# A nanobody against the prefoldin beta-like protein

Target, prefoldin beta-like protein (possibly one domain of it): MADQRAHMQSLTDEYQGLQTELTTLISARQKLESQQQENASVKKEFKDLDDDAKIYKLVGPVLLKQETSEAKSTVEGRLEYIEKEIKRIEESIKGIQEKSEGKKMQIMQLQNQMQPAQP

Starting nanobody, numbered sequentially like the target: QVQLQESGGGLVQPGGSLRLSCAASGRTISTADISWFRQAPGKEREFVAVARAGGGPSFYADSVQGRFTVSRDDAKNTVYLQMNSLKPEDTAVYYCAIAYRLGENLYFSYWGQGTQVTVSS

The two are predicted to dock like this:
């Protein structure tokens, strides 16, 4: 009883930790997906800009003129980075979900072993 | 060709009001965030307000909060800046531009030619 209760507590703590980690990763994915949509929209907007377009970047309180090719390259590089980060996070989420399911099953098995027999 | 054109500037006494327009041609602006900036003589261009697309909340510089209001009329392809309780320090050339967000960075393009606002007694 004391050893089974300690084991149940350990499994429950591990499961809760995995759920917390999963929530963090899901939030991070949602932020990146939002940034991906923003950047994809900007890529479409920048595609039609002429080479002499006046693009300015806000750096602190100052507006700085940007070369159109540099602005386009920044959008492309950022989209590539975001795609890689989303894939990395999705792999981590899958791994945590698999570990969570394993812990959930161990908890259910131990709960069945601890239940008194019913009539 | 995408163009923004500001209008509605003029001379007004302190405490007065003006409504600026930012009319777009060459594209629809219903999906675009439109920002207002102003530049006083000898100063750098500063942010005033942004009218966000899709019904998002507008944002204002602290110096104009509560006095200025942005609005959009997507059917007329126009954004407005309603300026109330004007002060001499609001004297500037006012510009509109399309705003783009890339992560932490903001970019602005398609600047208009500007409209002069002068607040003087």
């Amino acid at each position: 009883m004391a050893d089974q209760r300690a084991h149940m507590q350990s499994l429950t703590d591990e499961y809760q930790g995995l759920q917390t980690e999963l929530t963090t990763l899901i939030s991070a994915r949602q932020k990146l997906e939002s940034q991906q949509q923003e950047n994809a929209s900007v890529k479409k907007e920048f595609k039609d800009l002429d080479d002499d377009a006046k693009i300015y970047k806000l750096v602190g309180p100052v507006l700085l003129k940007q070369e159109t090719s540099e602005a386009k390259s920044t959008v492309e590089g950022r989209l590539e980075y975001i795609e890689k980060e989303i894939k990395r996070i999705e792999e981590s989420i899958k791994g945590i979900q698999e570990k969570s399911e394993g812990k959930k099953m161990q908890i259910m098995q131990l709960q069945n072993q601890m239940q008194p027999a019913q009539p | 060709q995408v163009q923004l054109q500001e209008s509605g500037g003029g001379l007004v006494q302190p405490g007065g009001s003006l409504r600026l327009s930012c009319a777009a041609s060459g594209r629809t602006i219903s999906t675009a965030d439109i920002s207002w900036f102003r530049q006083a003589p000898g100063k750098e261009r500063e942010f005033v307000a942004v009218a966000r697309a899709g019904g998002g909340p507008s944002f204002y510089a602290d110096s104009v909060q509560g006095r200025f209001t942005v609005s959009r009329d997507d059917a007329k392809n126009t954004v407005y800046l309603q300026m109330n309780s004007l002060k001499p320090e609001d004297t500037a050339v006012y510009y509109c531009a399309i705003a783009y967000r890339l992560g932490e960075n903001l970019y602005f393009s398609y600047w208009g030619q500007g409209t002069q606002v002068t607040v003087s007694s």

The structures and the binding outcomes described here were all computed with a model, not measured, so whether any of these designs really binds is unknown.

## The CDR3 strand and the CDR1 arginine

The first variant combined L106V and Y107R, and was predicted to bind far worse than the reference, meaning the best design so far, here the starting nanobody. Both positions sit in CDR3. In the reference, L106 paired backbone to backbone with target L58 and lay against it, while Y107 covered target I55, K57 and Q66. The model found no reliable placement for the variant. Y107R probably hurt by setting a positive charge near target K57, though the pair was not separated. The reference stayed unchanged.

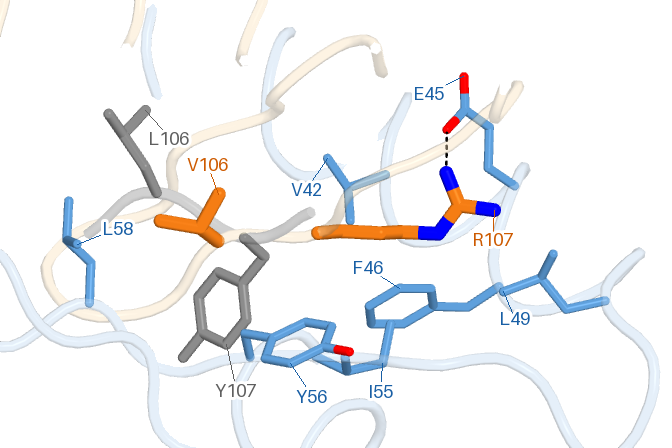
Close-up of L106V and Y107R near target V42, E45, F46, L49, I55, Y56 and L58, with the old side chains gray, the new ones orange and the target's residues blue. These views use one predicted model apiece and draw its polar contacts as dashes; only those that persist from model to model count as bonds in the text.

The next variant carried a single substitution, R27I in CDR1, and its predicted affinity decreased. Binder R27 had formed a salt bridge with target E45. Isoleucine has no charge to offer that glutamate, which is the likely reason, and the variant's pose was too uncertain to show any replacement contact. R27 was kept.

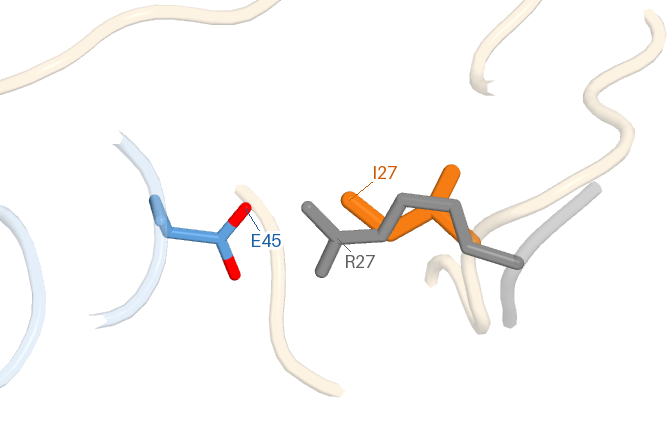
Close-up of R27I beside target E45, with the variant laid onto the earlier design's pose.

L102F and L106Y came together in CDR3, and the pair was predicted to weaken binding. L102 had been nestled against target N39, V42 and V75, and L106 had held its backbone pairing with target L58. Neither new side chain could be placed with confidence. The larger, rigid ring of F102 may not have fitted the space that leucine used, but L106Y could equally be to blame. Neither was adopted.

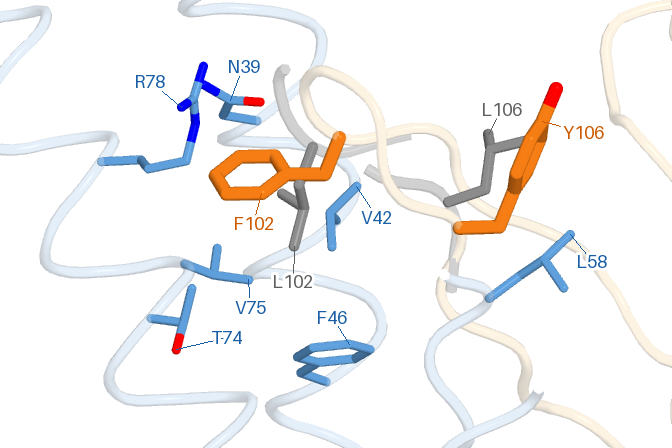
Close-up of L102F and L106Y with target N39, V42, F46, L58, T74, V75 and R78.

## The CDR3 tip and its neighbors

Another CDR3 variant paired G103R with S109A, and was predicted to bind better than the reference. G103 had made only slight contact with target R78, whereas R103 lay along it, despite the two like charges. A109 gave up the hydrogen bond that S109 had made to the backbone of target K54. Elsewhere, binder R27 now packed against target E45, and the Y110 side chain hydrogen-bonded to that residue's backbone, while binder R45, F108 and W111 lost some packing on target L63 or L58. The longer side chain at 103 may have helped by adding contact, but the two edits cannot be told apart. Both were carried forward.

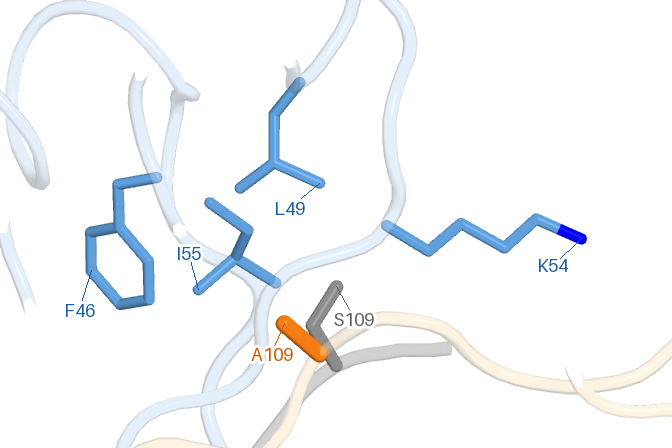
Close-up of S109A with target F46, L49, K54 and I55.

With R103 and A109 now in the reference, the following variant introduced Y100P, L102M, L106R and Y107I, all in CDR3, and predicted affinity fell sharply. Y100 had rested on target V42, E45 and F46 with a hydrogen bond to E45. L102 had touched target V42 and V75, L106 had paired with target L58, and Y107 had covered target I55 and K57. No dependable pose remained. Proline and isoleucine both remove aromatic rings, a plausible cause, yet any of the four could have contributed. The reference was retained.

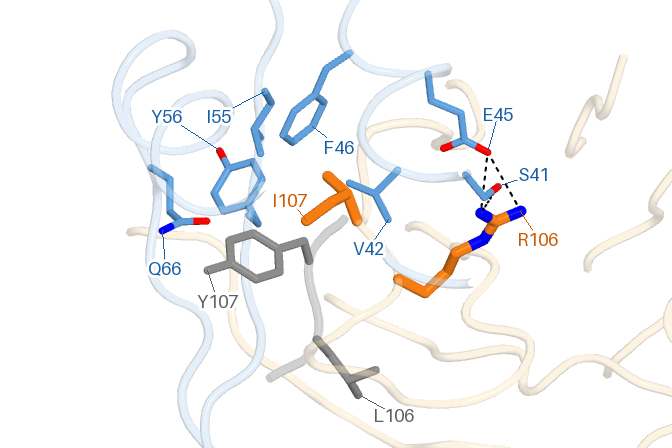
Close-up of L106R and Y107I with target S41, V42, E45, F46, I55, Y56 and Q66.

A subtler variant, Y100F with Y107F, was also predicted to bind far worse. Here the pose held. F100 kept its packing on target V42, E45 and F46 but lost the hydrogen bond to E45. F107 still covered target I55 and K57 and even reached F46. Binder R27 no longer packed against target E45. The missing hydroxyl at 100 may matter, but the contacts do not fully account for so large a drop. Both tyrosines stayed.

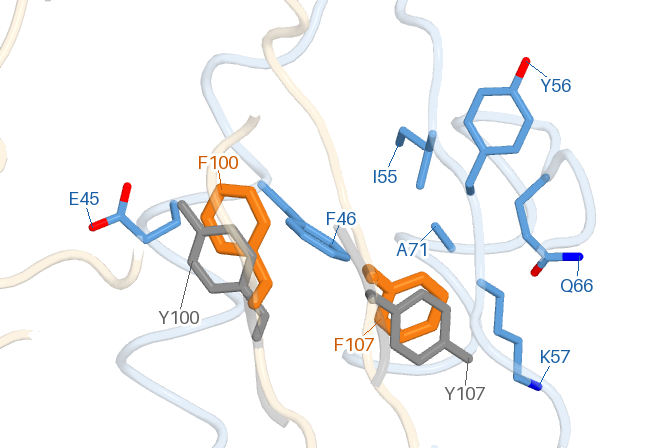
Close-up of Y100F and Y107F with target E45, F46, I55, Y56, K57, Q66 and A71.

R101H, R103N, A109G and Y110I were then tried as a set across CDR3, and binding was predicted to weaken greatly. R101 and A109 had made only slight contacts, but R103 had lain along target R78, and Y110 had packed on target E45 and L49 while hydrogen-bonding to the backbone of E45. None of the replacements settled into a trustworthy position. Isoleucine cannot form the hydrogen bond of the Y110 side chain, one likely loss among several possible ones. The set was dropped.

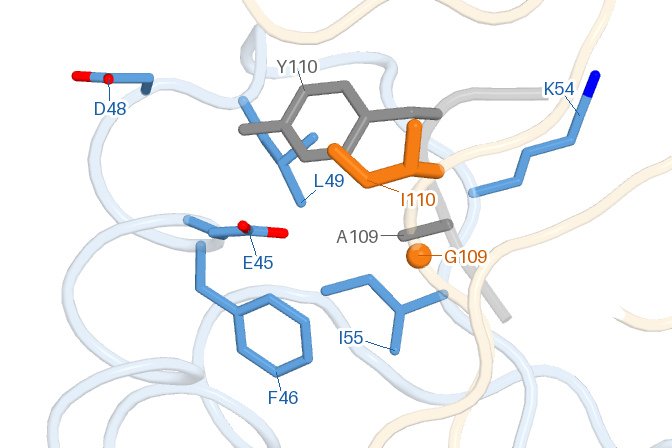
Close-up of A109G and Y110I with target E45, F46, D48, L49, K54 and I55.

## Residue 102 and the middle of CDR3

L102I, made alone, was predicted to strengthen binding. In the reference, L102 touched target V42 and V75. I102 kept both and added F46, T74 and R78. The two side chains are equally greasy and similar in size, so the gain probably reflects a better fit of isoleucine's branched shape. With no other edit present, the improvement belongs to this substitution, which became part of the reference.

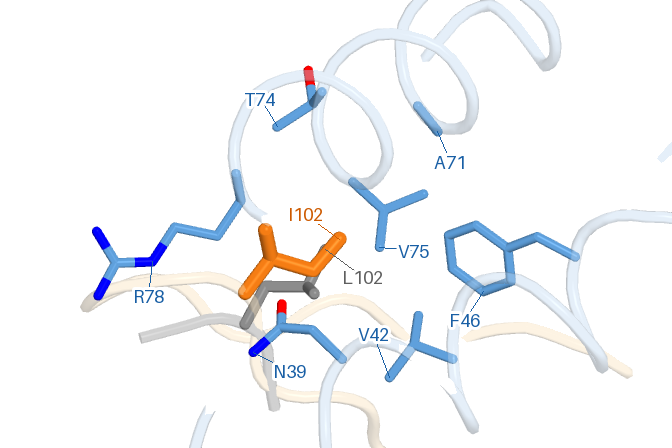
Close-up of L102I with target N39, V42, F46, A71, T74, V75 and R78.

The next variant changed four CDR3 positions at once, R103T, N105D, L106W and A109S, and was predicted to bind better. T103 still packed against target R78 and now hydrogen-bonded to target N39, including through its backbone. D105 formed salt bridges with target K57 and R78. W106 kept the backbone pairing with target L58, and S109 regained its hydrogen bond to the backbone of K54. Elsewhere, binder V2 gained a backbone hydrogen bond to target D50, I102 gained one to R78, and binder R52 in CDR2 formed a salt bridge with target E38, while Y100 lost its hydrogen bond to E45. Replacing a positive charge near R78 and adding a negative one plausibly helped, but no single edit can take the credit. All four were carried forward.

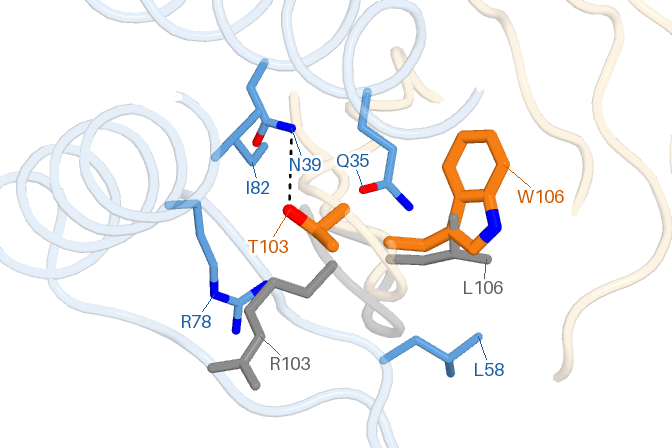
Close-up of R103T and L106W with target Q35, N39, L58, R78 and I82.

R52M in CDR2 was combined with Y100H, E104D and F108I in CDR3, and predicted affinity dropped steeply. R52 had its salt bridge with target E38, Y100 lay on target V42, E45 and F46, and F108 paired through its backbone with target Y56 while packing on L58 and L63. E104 had only grazed R78. The variant's contacts could not be resolved. Methionine cannot replace the charge of R52, which may be part of the cause. The reference did not change.

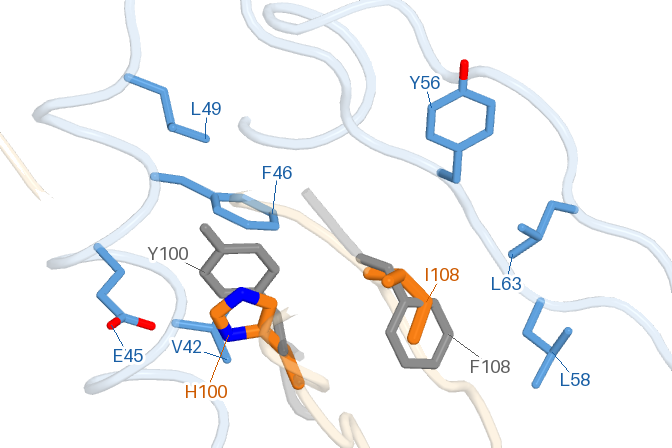
Close-up of Y100H and F108I with target V42, E45, F46, L49, Y56, L58 and L63.

Y100H returned alongside S109A, and this pair was predicted to bind worse. H100 kept the packing on target V42, E45 and F46 and gained a hydrogen bond to E45. A109, in contrast, lost the hydrogen bond to the backbone of target K54 and made only slight contacts. Binder V2 and T103 also lost backbone hydrogen bonds, to target D50 and N39. The loss of the serine hydroxyl is the simpler explanation, though the histidine is not cleared. Y100 and S109 remained.

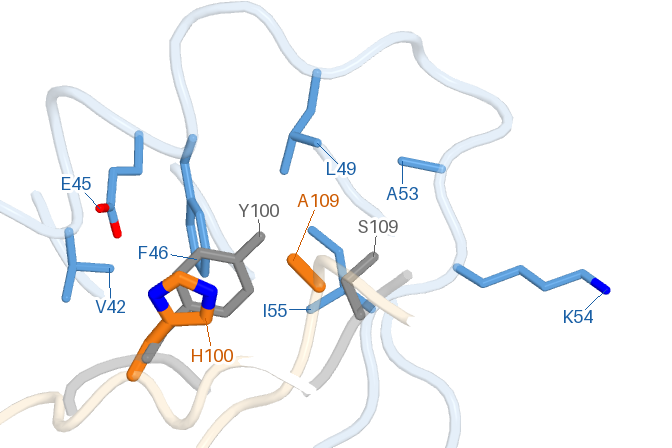
Close-up of Y100H and S109A with target V42, E45, F46, L49, A53, K54 and I55.

Y100K, D105S, S109G and Y110F formed the next CDR3 variant, which was predicted to bind far worse. In the reference, the side chains of S109 and Y110 hydrogen-bonded to the backbones of target K54 and D50, Y110 also packed on L49, D50 and A53, and D105 bridged K57 and R78. No firm pose emerged. Glycine and phenylalanine both lack the hydroxyls behind those two hydrogen bonds, a probable contribution, but the four effects remain tangled. All were rejected.

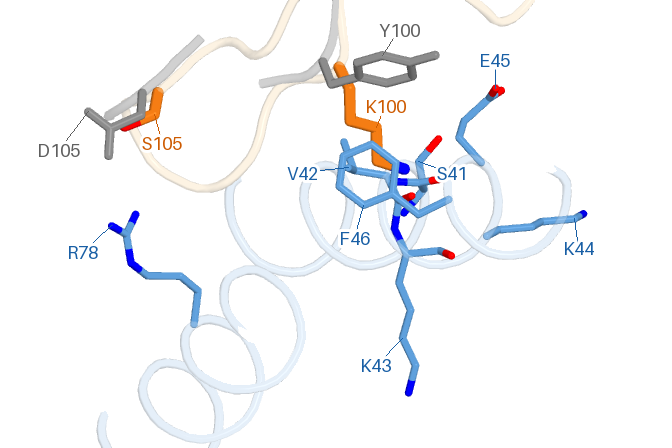
Close-up of Y100K and D105S with target S41, V42, K43, K44, E45, F46 and R78, with the variant laid onto the earlier design's pose.

## Threonine 103, tyrosine 107 and phenylalanine 108

T103H and Y107E were tested together in CDR3, and binding was predicted to weaken greatly. H103 still packed on target R78 but lost both hydrogen bonds to target N39. E107 kept contact with target I55 and K57 but not Q66. A negative charge beside K57 might have looked favorable, yet it brought no salt bridge, and the loss of the aromatic ring probably cost more. The reference stood.

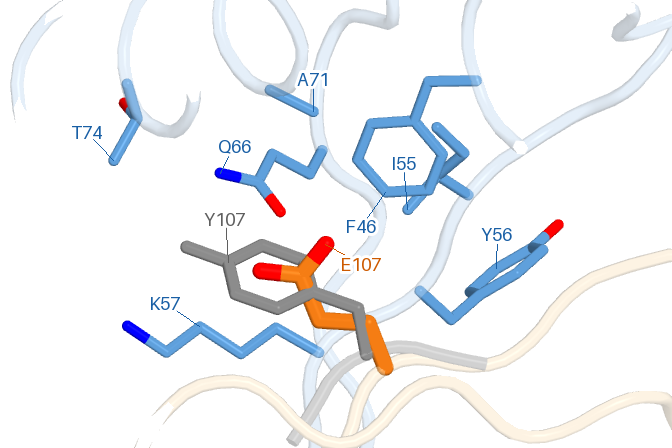
Close-up of Y107E with target F46, I55, Y56, K57, Q66, A71 and T74.

R52Y, T103E, D105Q and F108Y made up another variant, and it too was predicted to bind far worse. Y52 held no lasting contact with the target, so the salt bridge with E38 was gone. E103 gained a salt bridge with target R78 but lost the hydrogen bonds to N39, and Q105 kept only its packing on K57. Y108 preserved every contact of F108. The likeliest cause is the loss of charged pairs at 52 and 105, without proof of which mattered. Nothing was carried forward.

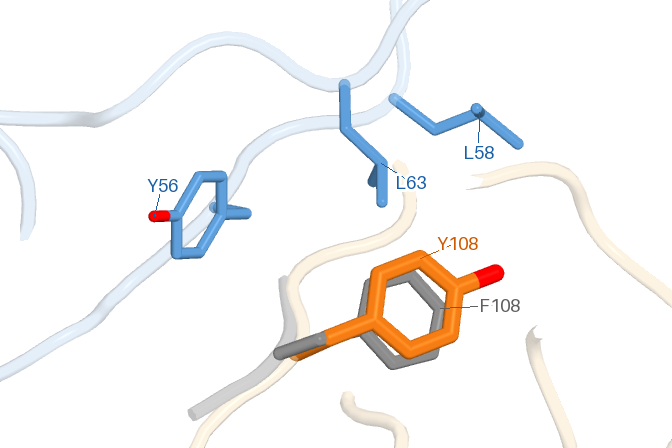
Close-up of F108Y with target Y56, L58 and L63.

T31Y in CDR1 was joined by R101F, T103Y and F108Y in CDR3, and predicted affinity fell sharply. Y31 lost a slight contact with target E45, while F101 kept the light touches of R101 and Y108 the contacts of F108. Y103 packed on target R78 without the hydrogen bonds to N39, and nearby I102 and D105 lost their contacts with R78. The bulk of tyrosine at 103 may have disturbed this corner. The reference was left alone.

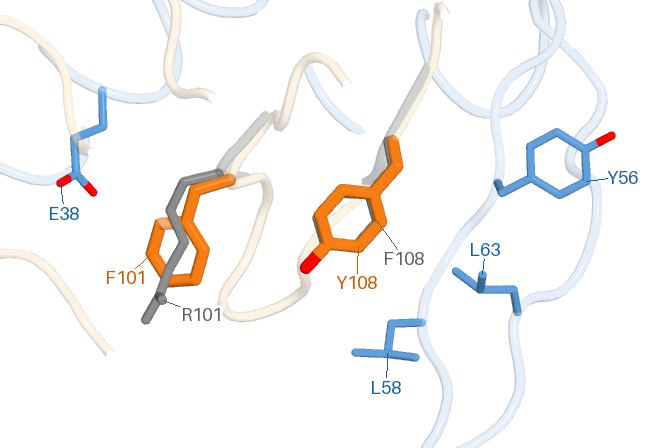
Close-up of R101F and F108Y with target E38, Y56, L58 and L63.

E104I and Y107D, both in CDR3, were predicted to bind far worse as a pair. E104 had only brushed target R78, whereas Y107 had covered target I55, K57 and Q66. The modelled pose was not reliable enough to describe new contacts. Aspartate is small and charged, so it probably could not replace the tyrosine's broad ring, although E104I was not tested apart. Y107 was retained.

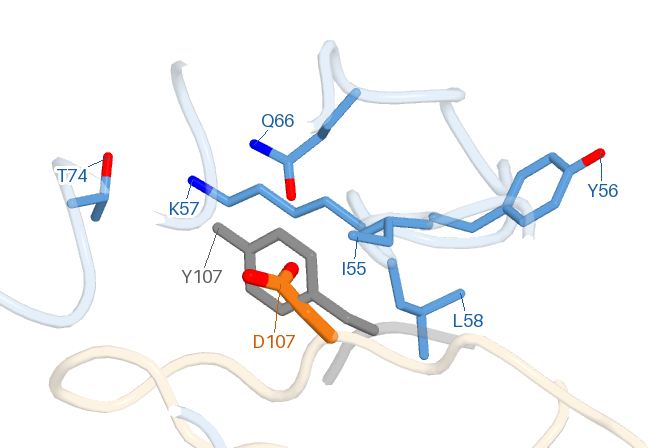
Close-up of Y107D with target I55, Y56, K57, L58, Q66 and T74.

F108Y was also made alone, and predicted affinity was essentially unchanged. Y108 kept the backbone pairing with target Y56 and the packing on L58 and L63. The added hydroxyl gained no listed contact, which fits the neutral result. It also suggests that F108Y was not what harmed the two earlier variants that carried it. F108 stayed in the reference.

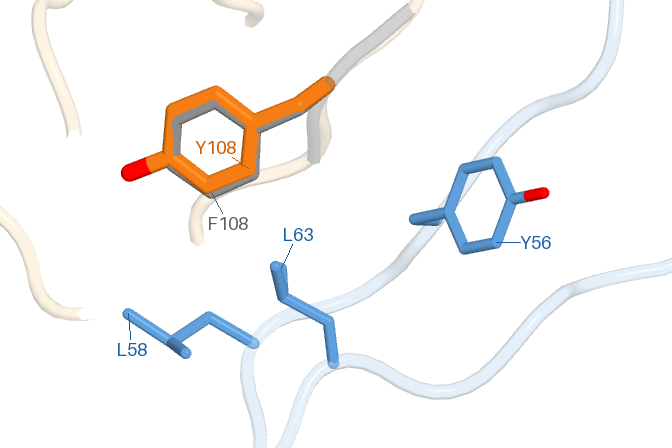
Close-up of F108Y, made alone, with target Y56, L58 and L63.

D105S, again a single substitution, was predicted to bind about as well as the reference. This is surprising from the contacts, because S105 lost the salt bridges with target K57 and R78 and only skimmed K57, and I102 lost its backbone hydrogen bond to R78. Those salt bridges may contribute little overall, but the contacts do not settle it. D105 was kept.

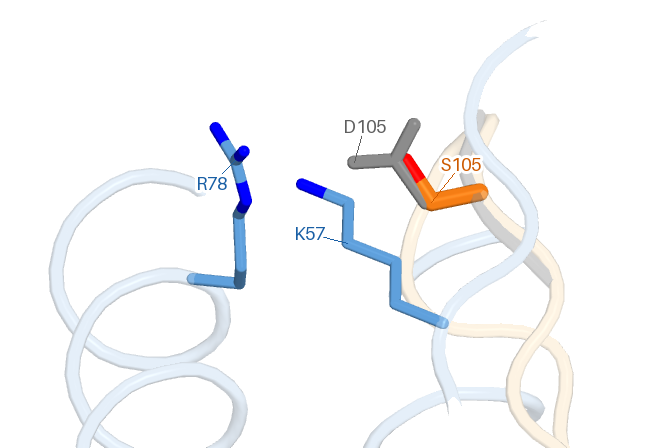
Close-up of D105S with target K57 and R78.

The best design overall was therefore the reference carrying L102I, G103T, N105D and L106W, predicted to bind far better than the starting nanobody.

Final design: QVQLQESGGGLVQPGGSLRLSCAASGRTISTADISWFRQAPGKEREFVAVARAGGGPSFYADSVQGRFTVSRDDAKNTVYLQMNSLKPEDTAVYYCAIAYRITEDWYFSYWGQGTQVTVSS

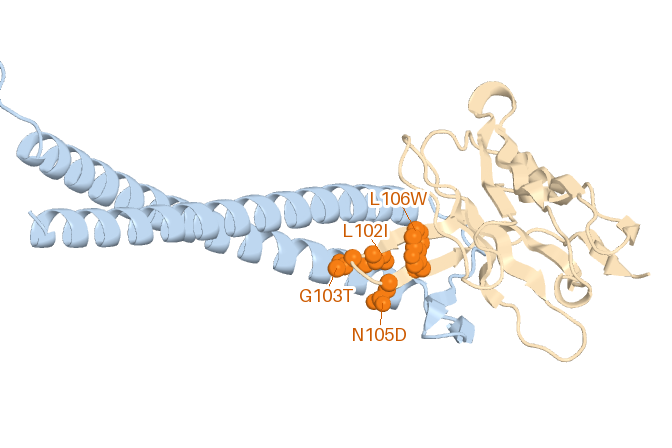
The whole final complex, with the target pale blue, the binder pale orange and the side chains that differ from the start shown as orange spheres.

## What this target wants from a binder

The predictions favor a CDR3 that runs along the target's strand residues Y56 to L58, with its neighbors filling the greasy patches on either side. Position 102 has the clearest lesson: a compact, branched isoleucine against target V42, F46 and V75 was better than leucine, while phenylalanine and methionine appeared only in weaker combinations. Position 108 wants an aromatic ring over L58 and L63, and phenylalanine and tyrosine serve equally well.

Tyrosine is the safest choice at 100, 107 and 110. Every variant that replaced one of them was predicted to bind worse, but always alongside other edits, so the cost of each is uncertain. At 107, neither positive nor negative charge succeeded.

Charge matters at the edges. A positive residue at 27 suits target E45, as the lone R27I showed. R52 opposite target E38 is probably useful too, though it was only changed in groups. At 103, a small polar threonine that reaches N39 is favored over the larger or charged side chains tried after it, and arginine there was only a partial step. Aspartate at 105 is acceptable but apparently not essential, since serine matched it.

Tryptophan at 106 and serine at 109 belong to the best design, but their separate value is unproven. What to avoid, on these predictions, is removing the charge at 27, trading the tyrosines for aliphatic or charged residues, and crowding position 103.